# Reshaping a nanobody against an RNA polymerase sigma domain

The starting design was a nanobody modelled against the Sigma70_r4_2 domain of RNA polymerase from Tuwongella immobilis. Its structures and every effect on binding described here came from computational prediction rather than measurement.

Target sequence: MEESEWARLLKPLTPHQRKILSLRYRIGLSEKEVAIMLGLSESTIGTTCAHCIRELRSLFSHTNTRLAAAS

Starting nanobody: QVQLVESGGGLVRTGGSLRLSCAASGSISGSILTKWYRQAPGLQREWIATIYPDGSTDYASSVEGRFTGSRENEETVYLYLNNLEPEDTAVYYCEVISLEEVKRYWGQGTQVTVSS

Here is the predicted structure of the unmutated complex.
């Protein structure tokens, strides 16, 4: 997915949430790697990703296509 | 255009040591995470080490205890390869991810050849 398409899909999220999702799914870092880089727990990264994906799915429920990221 | 340059590769005998370096050709903003990979002919690229901004490290089991990563400064990371074996023969690459830019950079690789 192009970086500009990625940024548009994540626009509804906060800058903090966008950074987490981008590091996890666009760059492809593990939960552990993102957690260490940001000074957070792995569970916080996992919970944040799950919450954000659910919110994005909800916002795009009638027009959703390739919103889901790999788990 | 920032490029990473790996250096320090070469030919060494089994049991020998090398020090690889990974240096940026320009500035990369913010905290960086450096990862080392290697690729032998005909095989897939294999992750071998991660050096975090705080200096902590993780290693693949195949190299743990023999390889040591360290950060010298914001632009340069080393990978010390000790007790080298012929199976360590590969092209070694560094990858840098910038936290602030949310962007990755790759090097062109440096050849390590371990002879019997």
């Amino acid at each position: 997915m192009e970086e500009s398409e990625w940024a548009r899909l994540l626009k509804p999220l906060t800058p903090h949430q966008r950074k987490i999702l981008s590091l996890r799914y666009r760059i492809g870092l593990s939960e552990k790697e993102v957690a260490i880089m940001l000074g957070l727990s792995e569970s916080t990264i996992g919970t944040t990703c799950a919450h954000c994906i659910r919110e994005l799915r909800s916002l795009f429920s009638h027009t959703n296509t390739r919103l889901a990221a790999a788990s | 255009q920032v490029q990473l340059v790996e250096s320090g590769g070469g030919l060494v005998r089994t049991g020998g040591s090398l020090r690889l370096s990974c240096a940026a050709s320009g500035s990369i903003s913010g905290s960086i995470l450096t990862k080392w990979y290697r690729q032998a002919p005909g095989l897939q690229r294999e992750w071998i080490a991660t050096i975090y901004p705080d200096g902590s490290t993780d290693y693949a089991s195949s190299v743990e205890g023999r390889f040591t990563g360290s950060r010298e400064n914001e632009e340069t990371v080393y990978l010390y390869l000790n007790n080298l074996e012929p199976e360590d023969t590969a092209v070694y690459y560094c990858e840098v991810i910038s936290l602030e830019e949310v962007k990755r950079y790759w090097g062109q690789g440096t050849q390590v050849t371990v002879s019997s």

Residues are numbered sequentially along each chain, not by an antibody scheme.

The nanobody sat on a mostly helical surface. From its CDR1 and CDR2 loops, Leu33 and Pro53 lay against target Met37, and Tyr52 against target Glu33 and Ile36. Binder Lys35 and Asp58 formed salt bridges with target Glu33 and Lys32, respectively. CDR3 covered a largely hydrophobic patch including target Leu23, Ile27, Leu29 and Leu38.

Each round altered the working design, the best so far, and was compared with it. Changes always refer to the binder.

## Round 1: Y52R and K103G

Tyr52 had rested on target Glu33 and Ile36, while Lys103 only grazed target Ile27. With arginine and glycine there, the design was a much poorer predicted binder. No reliable pose emerged, so neither change could be singled out.

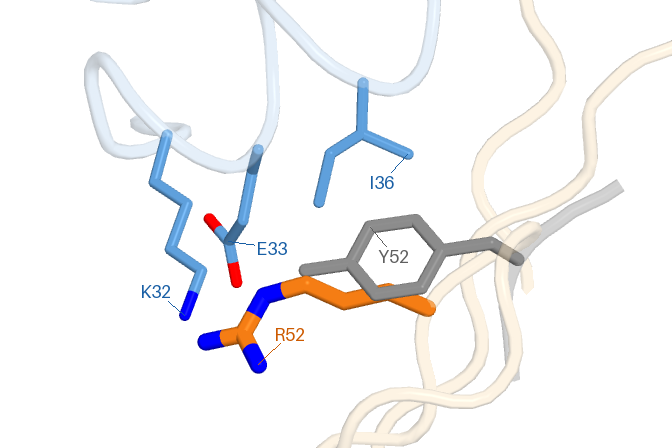
Y52R near target Lys32, Glu33 and Ile36, with the old side chain gray, the new one orange and target residues blue. Throughout, dashed lines are the polar contacts of just the one model drawn; some don't hold up in repeat predictions, and the text doesn't count them.

## Round 2: Y52L and I97H

Leucine replaced the same tyrosine, and histidine replaced Ile97, which lay against target Ile27 and Leu29. The result was a far poorer predicted binder, again without a dependable pose. Losing the aromatic ring or putting a polar group among greasy residues could each have contributed.

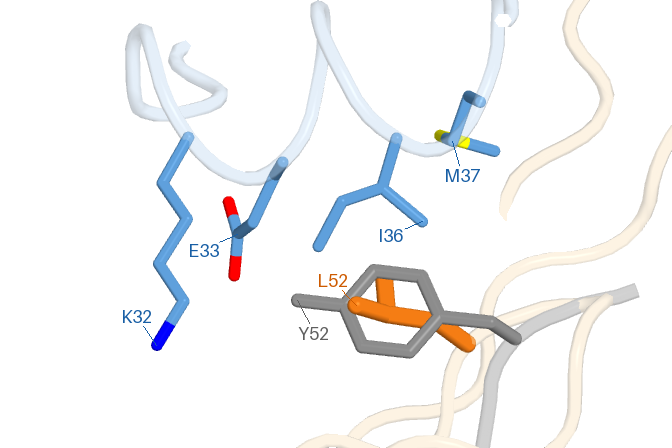
Y52L with target Lys32, Glu33, Ile36 and Met37.

## Round 3: I32L and K103E

Both old residues were peripheral, Ile32 brushing target Met37 and Lys103 brushing target Ile27. This pair gave a better predicted binder and became the working design. Leu32 stayed marginal, while Glu103 formed a salt bridge with target Arg26, despite approaching the like-charged target Glu3. The bridge may have helped, but neither change was tested alone.

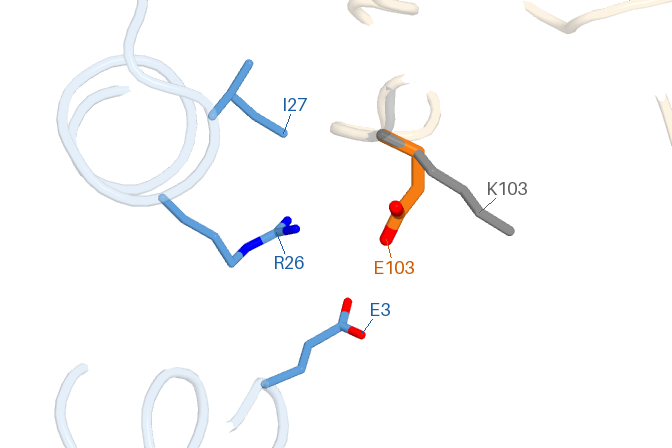
K103E with target Glu3, Arg26 and Ile27.

## Round 4: T50H and I97S

Thr50 had scarcely reached target Glu33, whereas Ile97 covered target Ile27 and Leu29. The variant was a much poorer predicted binder. His50 hydrogen-bonded to target Glu33, but Tyr52 lost its packing there, and small, polar Ser97 hardly met the hydrophobic patch. These losses probably outweighed the new bond.

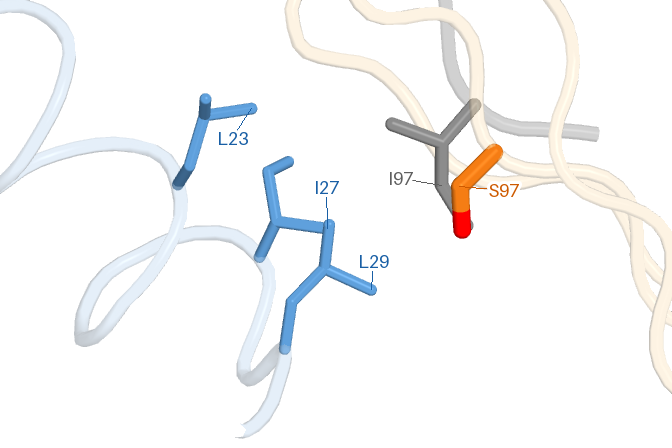
I97S with target Leu23, Ile27 and Leu29.

## Round 5: K35Y

Lys35 had supplied the salt bridge to target Glu33. Tyrosine alone made the design a far poorer predicted binder. It packed against the glutamate and hydrogen-bonded to it, but a neutral hydroxyl apparently could not substitute for a positive charge.

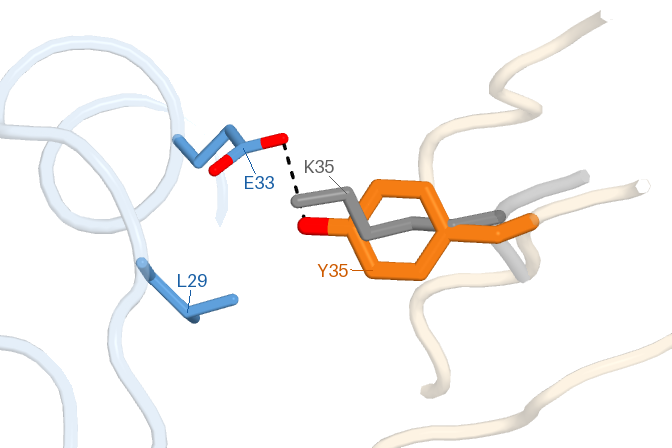
K35Y with target Leu29 and Glu33.

## Round 6: L99V

Leu99, in CDR3, had touched target Met37 and Leu38. Shortening it to valine produced a better predicted binder, which was carried forward. Val99 kept Met37 and traded Leu38 for target Leu23. Binder Leu33 also gained target Leu29, and Lys35 packed against target Glu33, suggesting that the smaller side chain let the surfaces settle together.

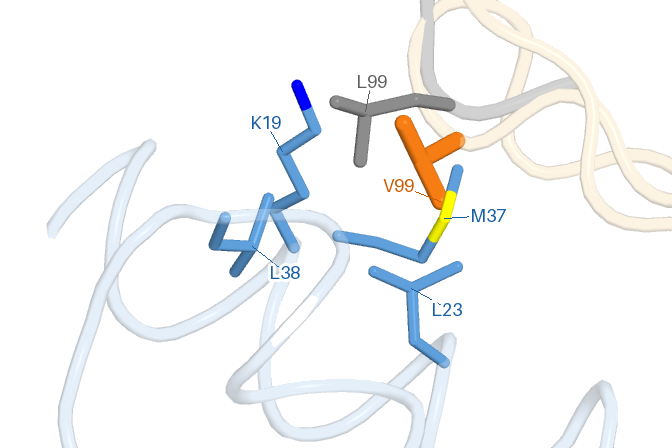
L99V with target Lys19, Leu23, Met37 and Leu38.

## Round 7: Y52N and V99I

Tyr52 still lay on target Glu33 and Ile36, and Val99 on target Leu23 and Met37. Changing both gave a much poorer predicted binder with no trustworthy pose. Earlier results cast suspicion on losing the tyrosine, although isoleucine's extra bulk could also have mattered.

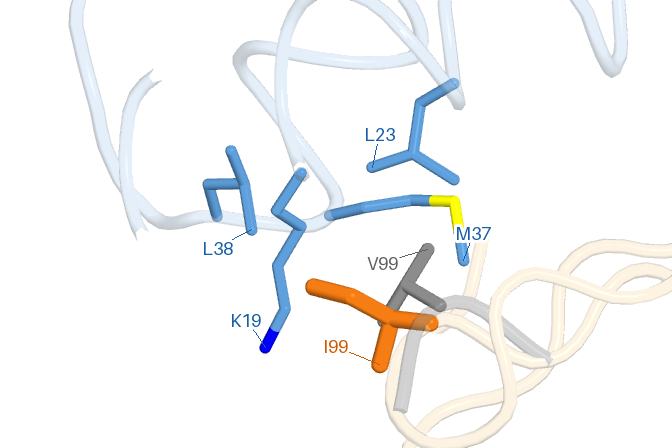
V99I with target Lys19, Leu23, Met37 and Leu38.

## Round 8: I97P

Proline replaced the isoleucine spanning target Ile27 and Leu29. This design was a poorer predicted binder. Pro97 retained only Leu29, and binder Leu33, Pro53 and Glu103 each lost an interaction. Proline's short, rigid ring probably covered less of the patch and shifted the fit.

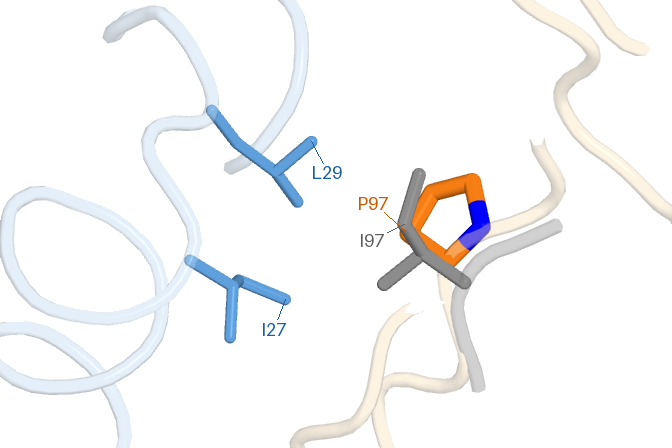
I97P with target Ile27 and Leu29.

## Round 9: V99Q

Val99, against target Leu23 and Met37, became the longer, polar glutamine. Predicted binding was essentially unchanged, and valine stayed. Gln99 hydrogen-bonded to target Lys19 and packed against Met37 and Leu38, but binder Leu33, Lys35 and Thr50 each lost a contact. Gains and losses seemed to cancel.

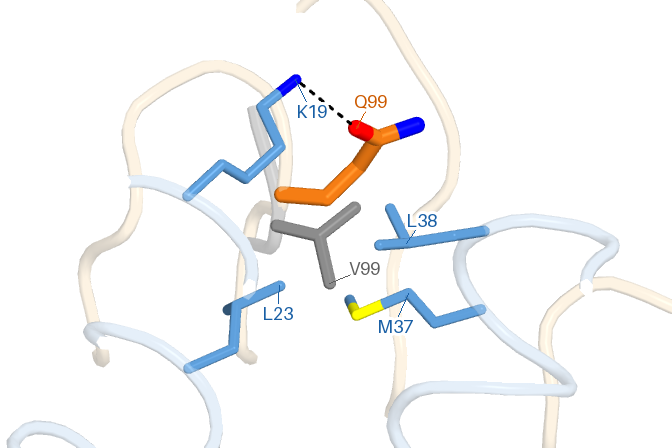
V99Q with target Lys19, Leu23, Met37 and Leu38.

## Round 10: S31N and V102I

Ser31 had skimmed target Met37. Val102 lay against target Lys19, Ser22 and Leu23, with a backbone hydrogen bond to Arg26. The variant was neither a better nor a poorer predicted binder, and was set aside. Asn31 remained marginal, while Ile102 kept valine's contacts and added target Ile27, suggesting room for another methyl group.

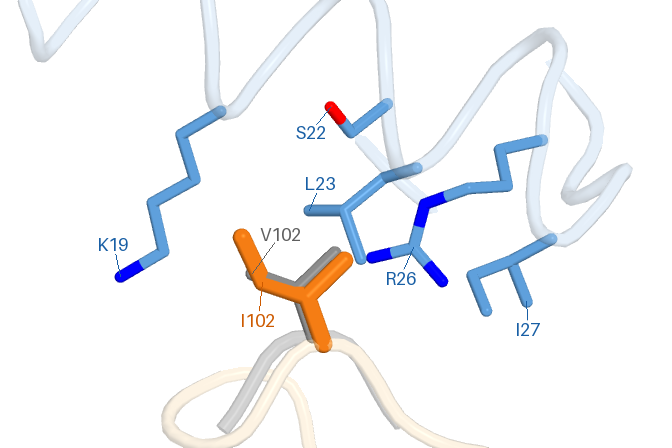
V102I with target Lys19, Ser22, Leu23, Arg26 and Ile27.

## Round 11: T50F

Thr50 by now hydrogen-bonded to target Glu33. Phenylalanine there yielded a far poorer predicted binder with no convincing pose. Its ring could not make that bond and probably crowded the site, as histidine may have done.

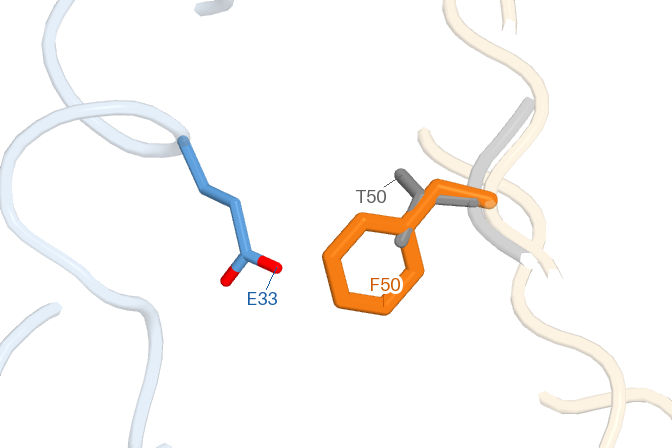
T50F with target Glu33.

## Round 12: D58E

Asp58, paired with target Lys32, was lengthened to glutamate. The design was a comparable predicted binder, so aspartate remained. Glu58 kept the salt bridge and added packing, but approached the negative target Glu33, perhaps offsetting any gain.

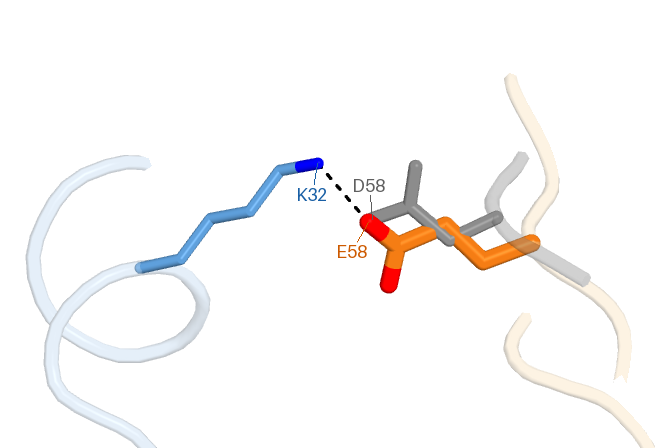
D58E with target Lys32.

## Round 13: I97T and E100I

Ile97 had covered target Ile27 and Leu29, while Glu100 only brushed target Lys19. Together the changes made a poorer predicted binder. Ile100 stayed peripheral and Thr97 lost Leu29. Reduced hydrophobic cover at 97 was the likelier cause, though removing a negative charge near the lysine might have contributed.

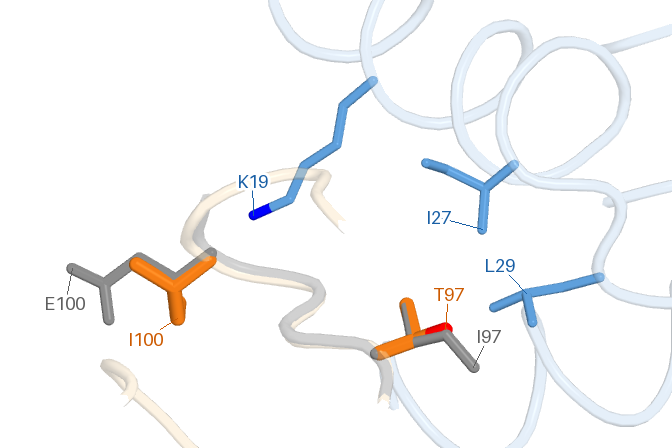
I97T and E100I with target Lys19, Ile27 and Leu29.

## Round 14: L33E and Y52S

Binder Leu33 had touched target Leu29, Glu33 and Met37, and Tyr52 had touched target Glu33 and Ile36. A much poorer predicted binder resulted. The new glutamate sat close to the target's Glu33, Ser52 hardly reached Ile36, and the polar bonds from binder Thr50 and Asp58 disappeared. Repulsion and lost packing probably both hurt.

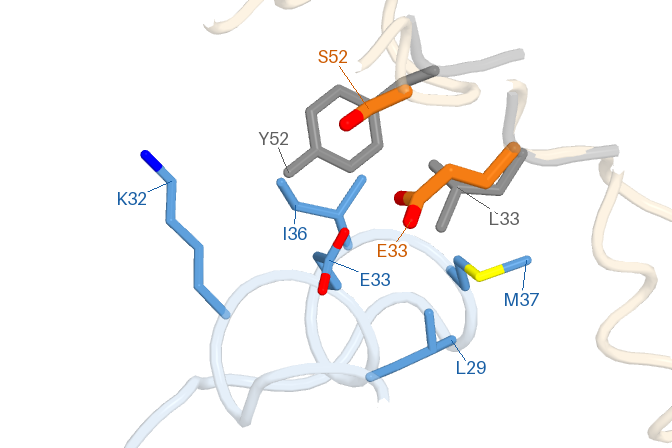
L33E and Y52S with target Leu29, Lys32, Glu33, Ile36 and Met37.

## Round 15: L33I and E103K

Binder Leu33 became isoleucine, and Glu103, bridged to target Arg26, reverted to lysine. The variant was about as good a predicted binder and was not kept. Ile33 preserved leucine's contacts with target Leu29, Glu33 and Met37. Lys103 gave up both the bridge and the repulsion from target Glu3, so the bridge appeared dispensable here.

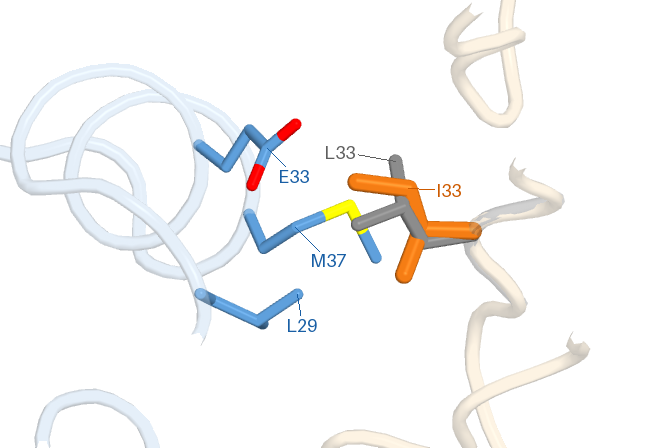
L33I with target Leu29, Glu33 and Met37.

## Round 16: S31N and R104S

Ser31 had grazed target Met37, while Arg104 lay against target Ile27 and hydrogen-bonded to its backbone. The pair made a better predicted binder and became the working design. Asn31 now hydrogen-bonded to the backbone of Met37. Ser104 kept the packing but lost arginine's bond, and Glu103 lost its salt bridge. S31N had brought no gain alongside V102I, so the benefit may have depended on R104S, though the contacts did not settle this.

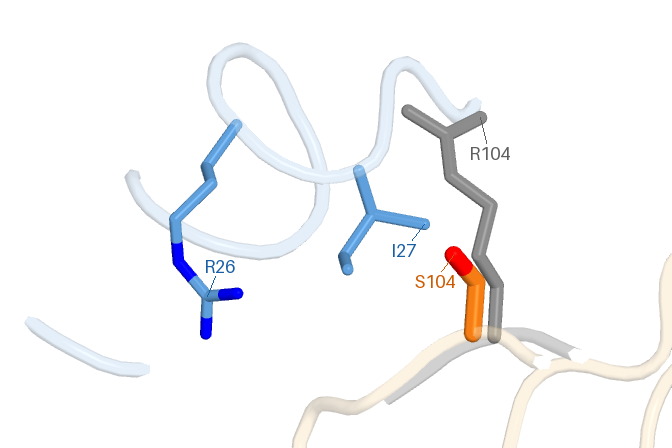
R104S with target Arg26 and Ile27.

## Round 17: P53N and S98D

Pro53 had rested on target Met37, and Ser98 had no lasting target contact. The changes left predicted binding about level and were dropped. Asn53 still met Met37 and Asp98 found no partner, while gains and losses elsewhere apparently balanced.

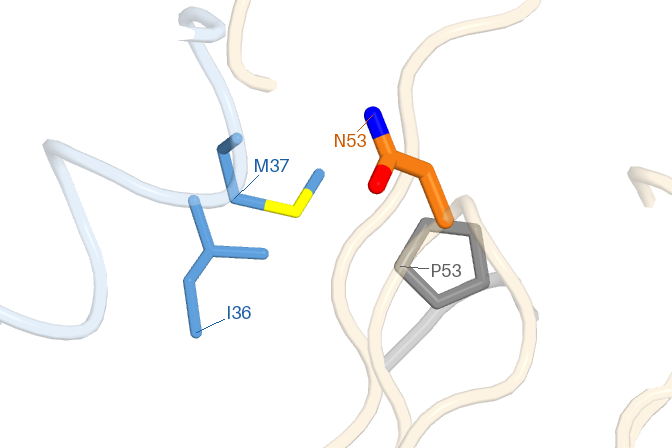
P53N with target Ile36 and Met37.

## Round 18: P53N and E101R

The same proline change beside target Met37 was paired with a charge reversal at Glu101, which had no stable target contact. This was an equivalent predicted binder, leaving the working design in place. Asn53 again touched Met37 and Arg101 engaged nothing consistently, suggesting that both positions were tolerant.

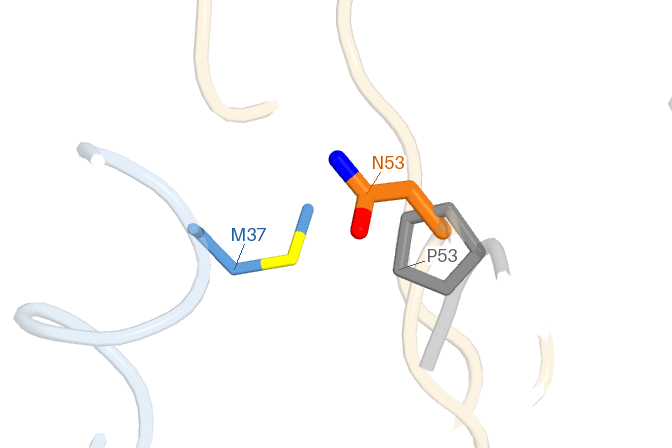
P53N with target Met37.

## The final design

The best design, from round 16, carried S31N, I32L, L99V, K103E and R104S. It was a much better predicted binder than the start, with a confidently modelled interface.

Final nanobody: QVQLVESGGGLVRTGGSLRLSCAASGSISGNLLTKWYRQAPGLQREWIATIYPDGSTDYASSVEGRFTGSRENEETVYLYLNNLEPEDTAVYYCEVISVEEVESYWGQGTQVTVSS

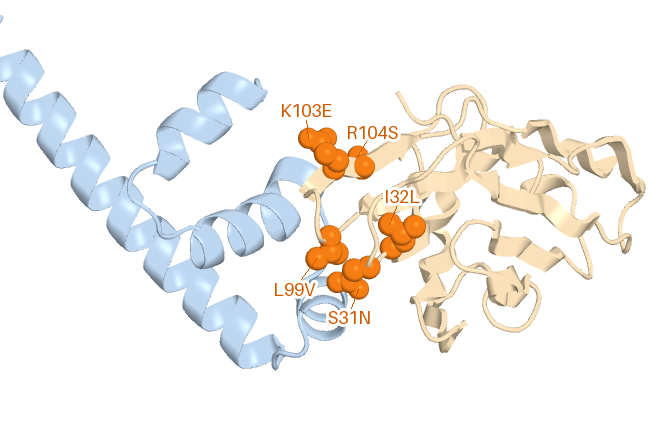
The final complex, with the target pale blue, the binder pale orange and side chains differing from the start as orange spheres.

## What this target wants from a binder

The predictions favored hydrophobic cover over target Leu23, Ile27, Leu29 and Met37: isoleucine at binder position 97, compact valine at 99, and leucine or isoleucine at 33. Valine or isoleucine suited 102, whose backbone bonded to target Arg26.

Around target Glu33, they favored positive Lys35, small hydrogen-bonding Thr50 and aromatic Tyr52, with an acid at 58 for target Lys32. Every variant lacking Tyr52 was a far poorer predicted binder, although each carried another change. Asn31 and Ser104 were favored together, while binder positions 53, 98, 101 and 103 appeared more forgiving.

The predictions argued against bulky rings at 50, losing the charge at 35, polar residues or proline at 97, and probably an acid at 33.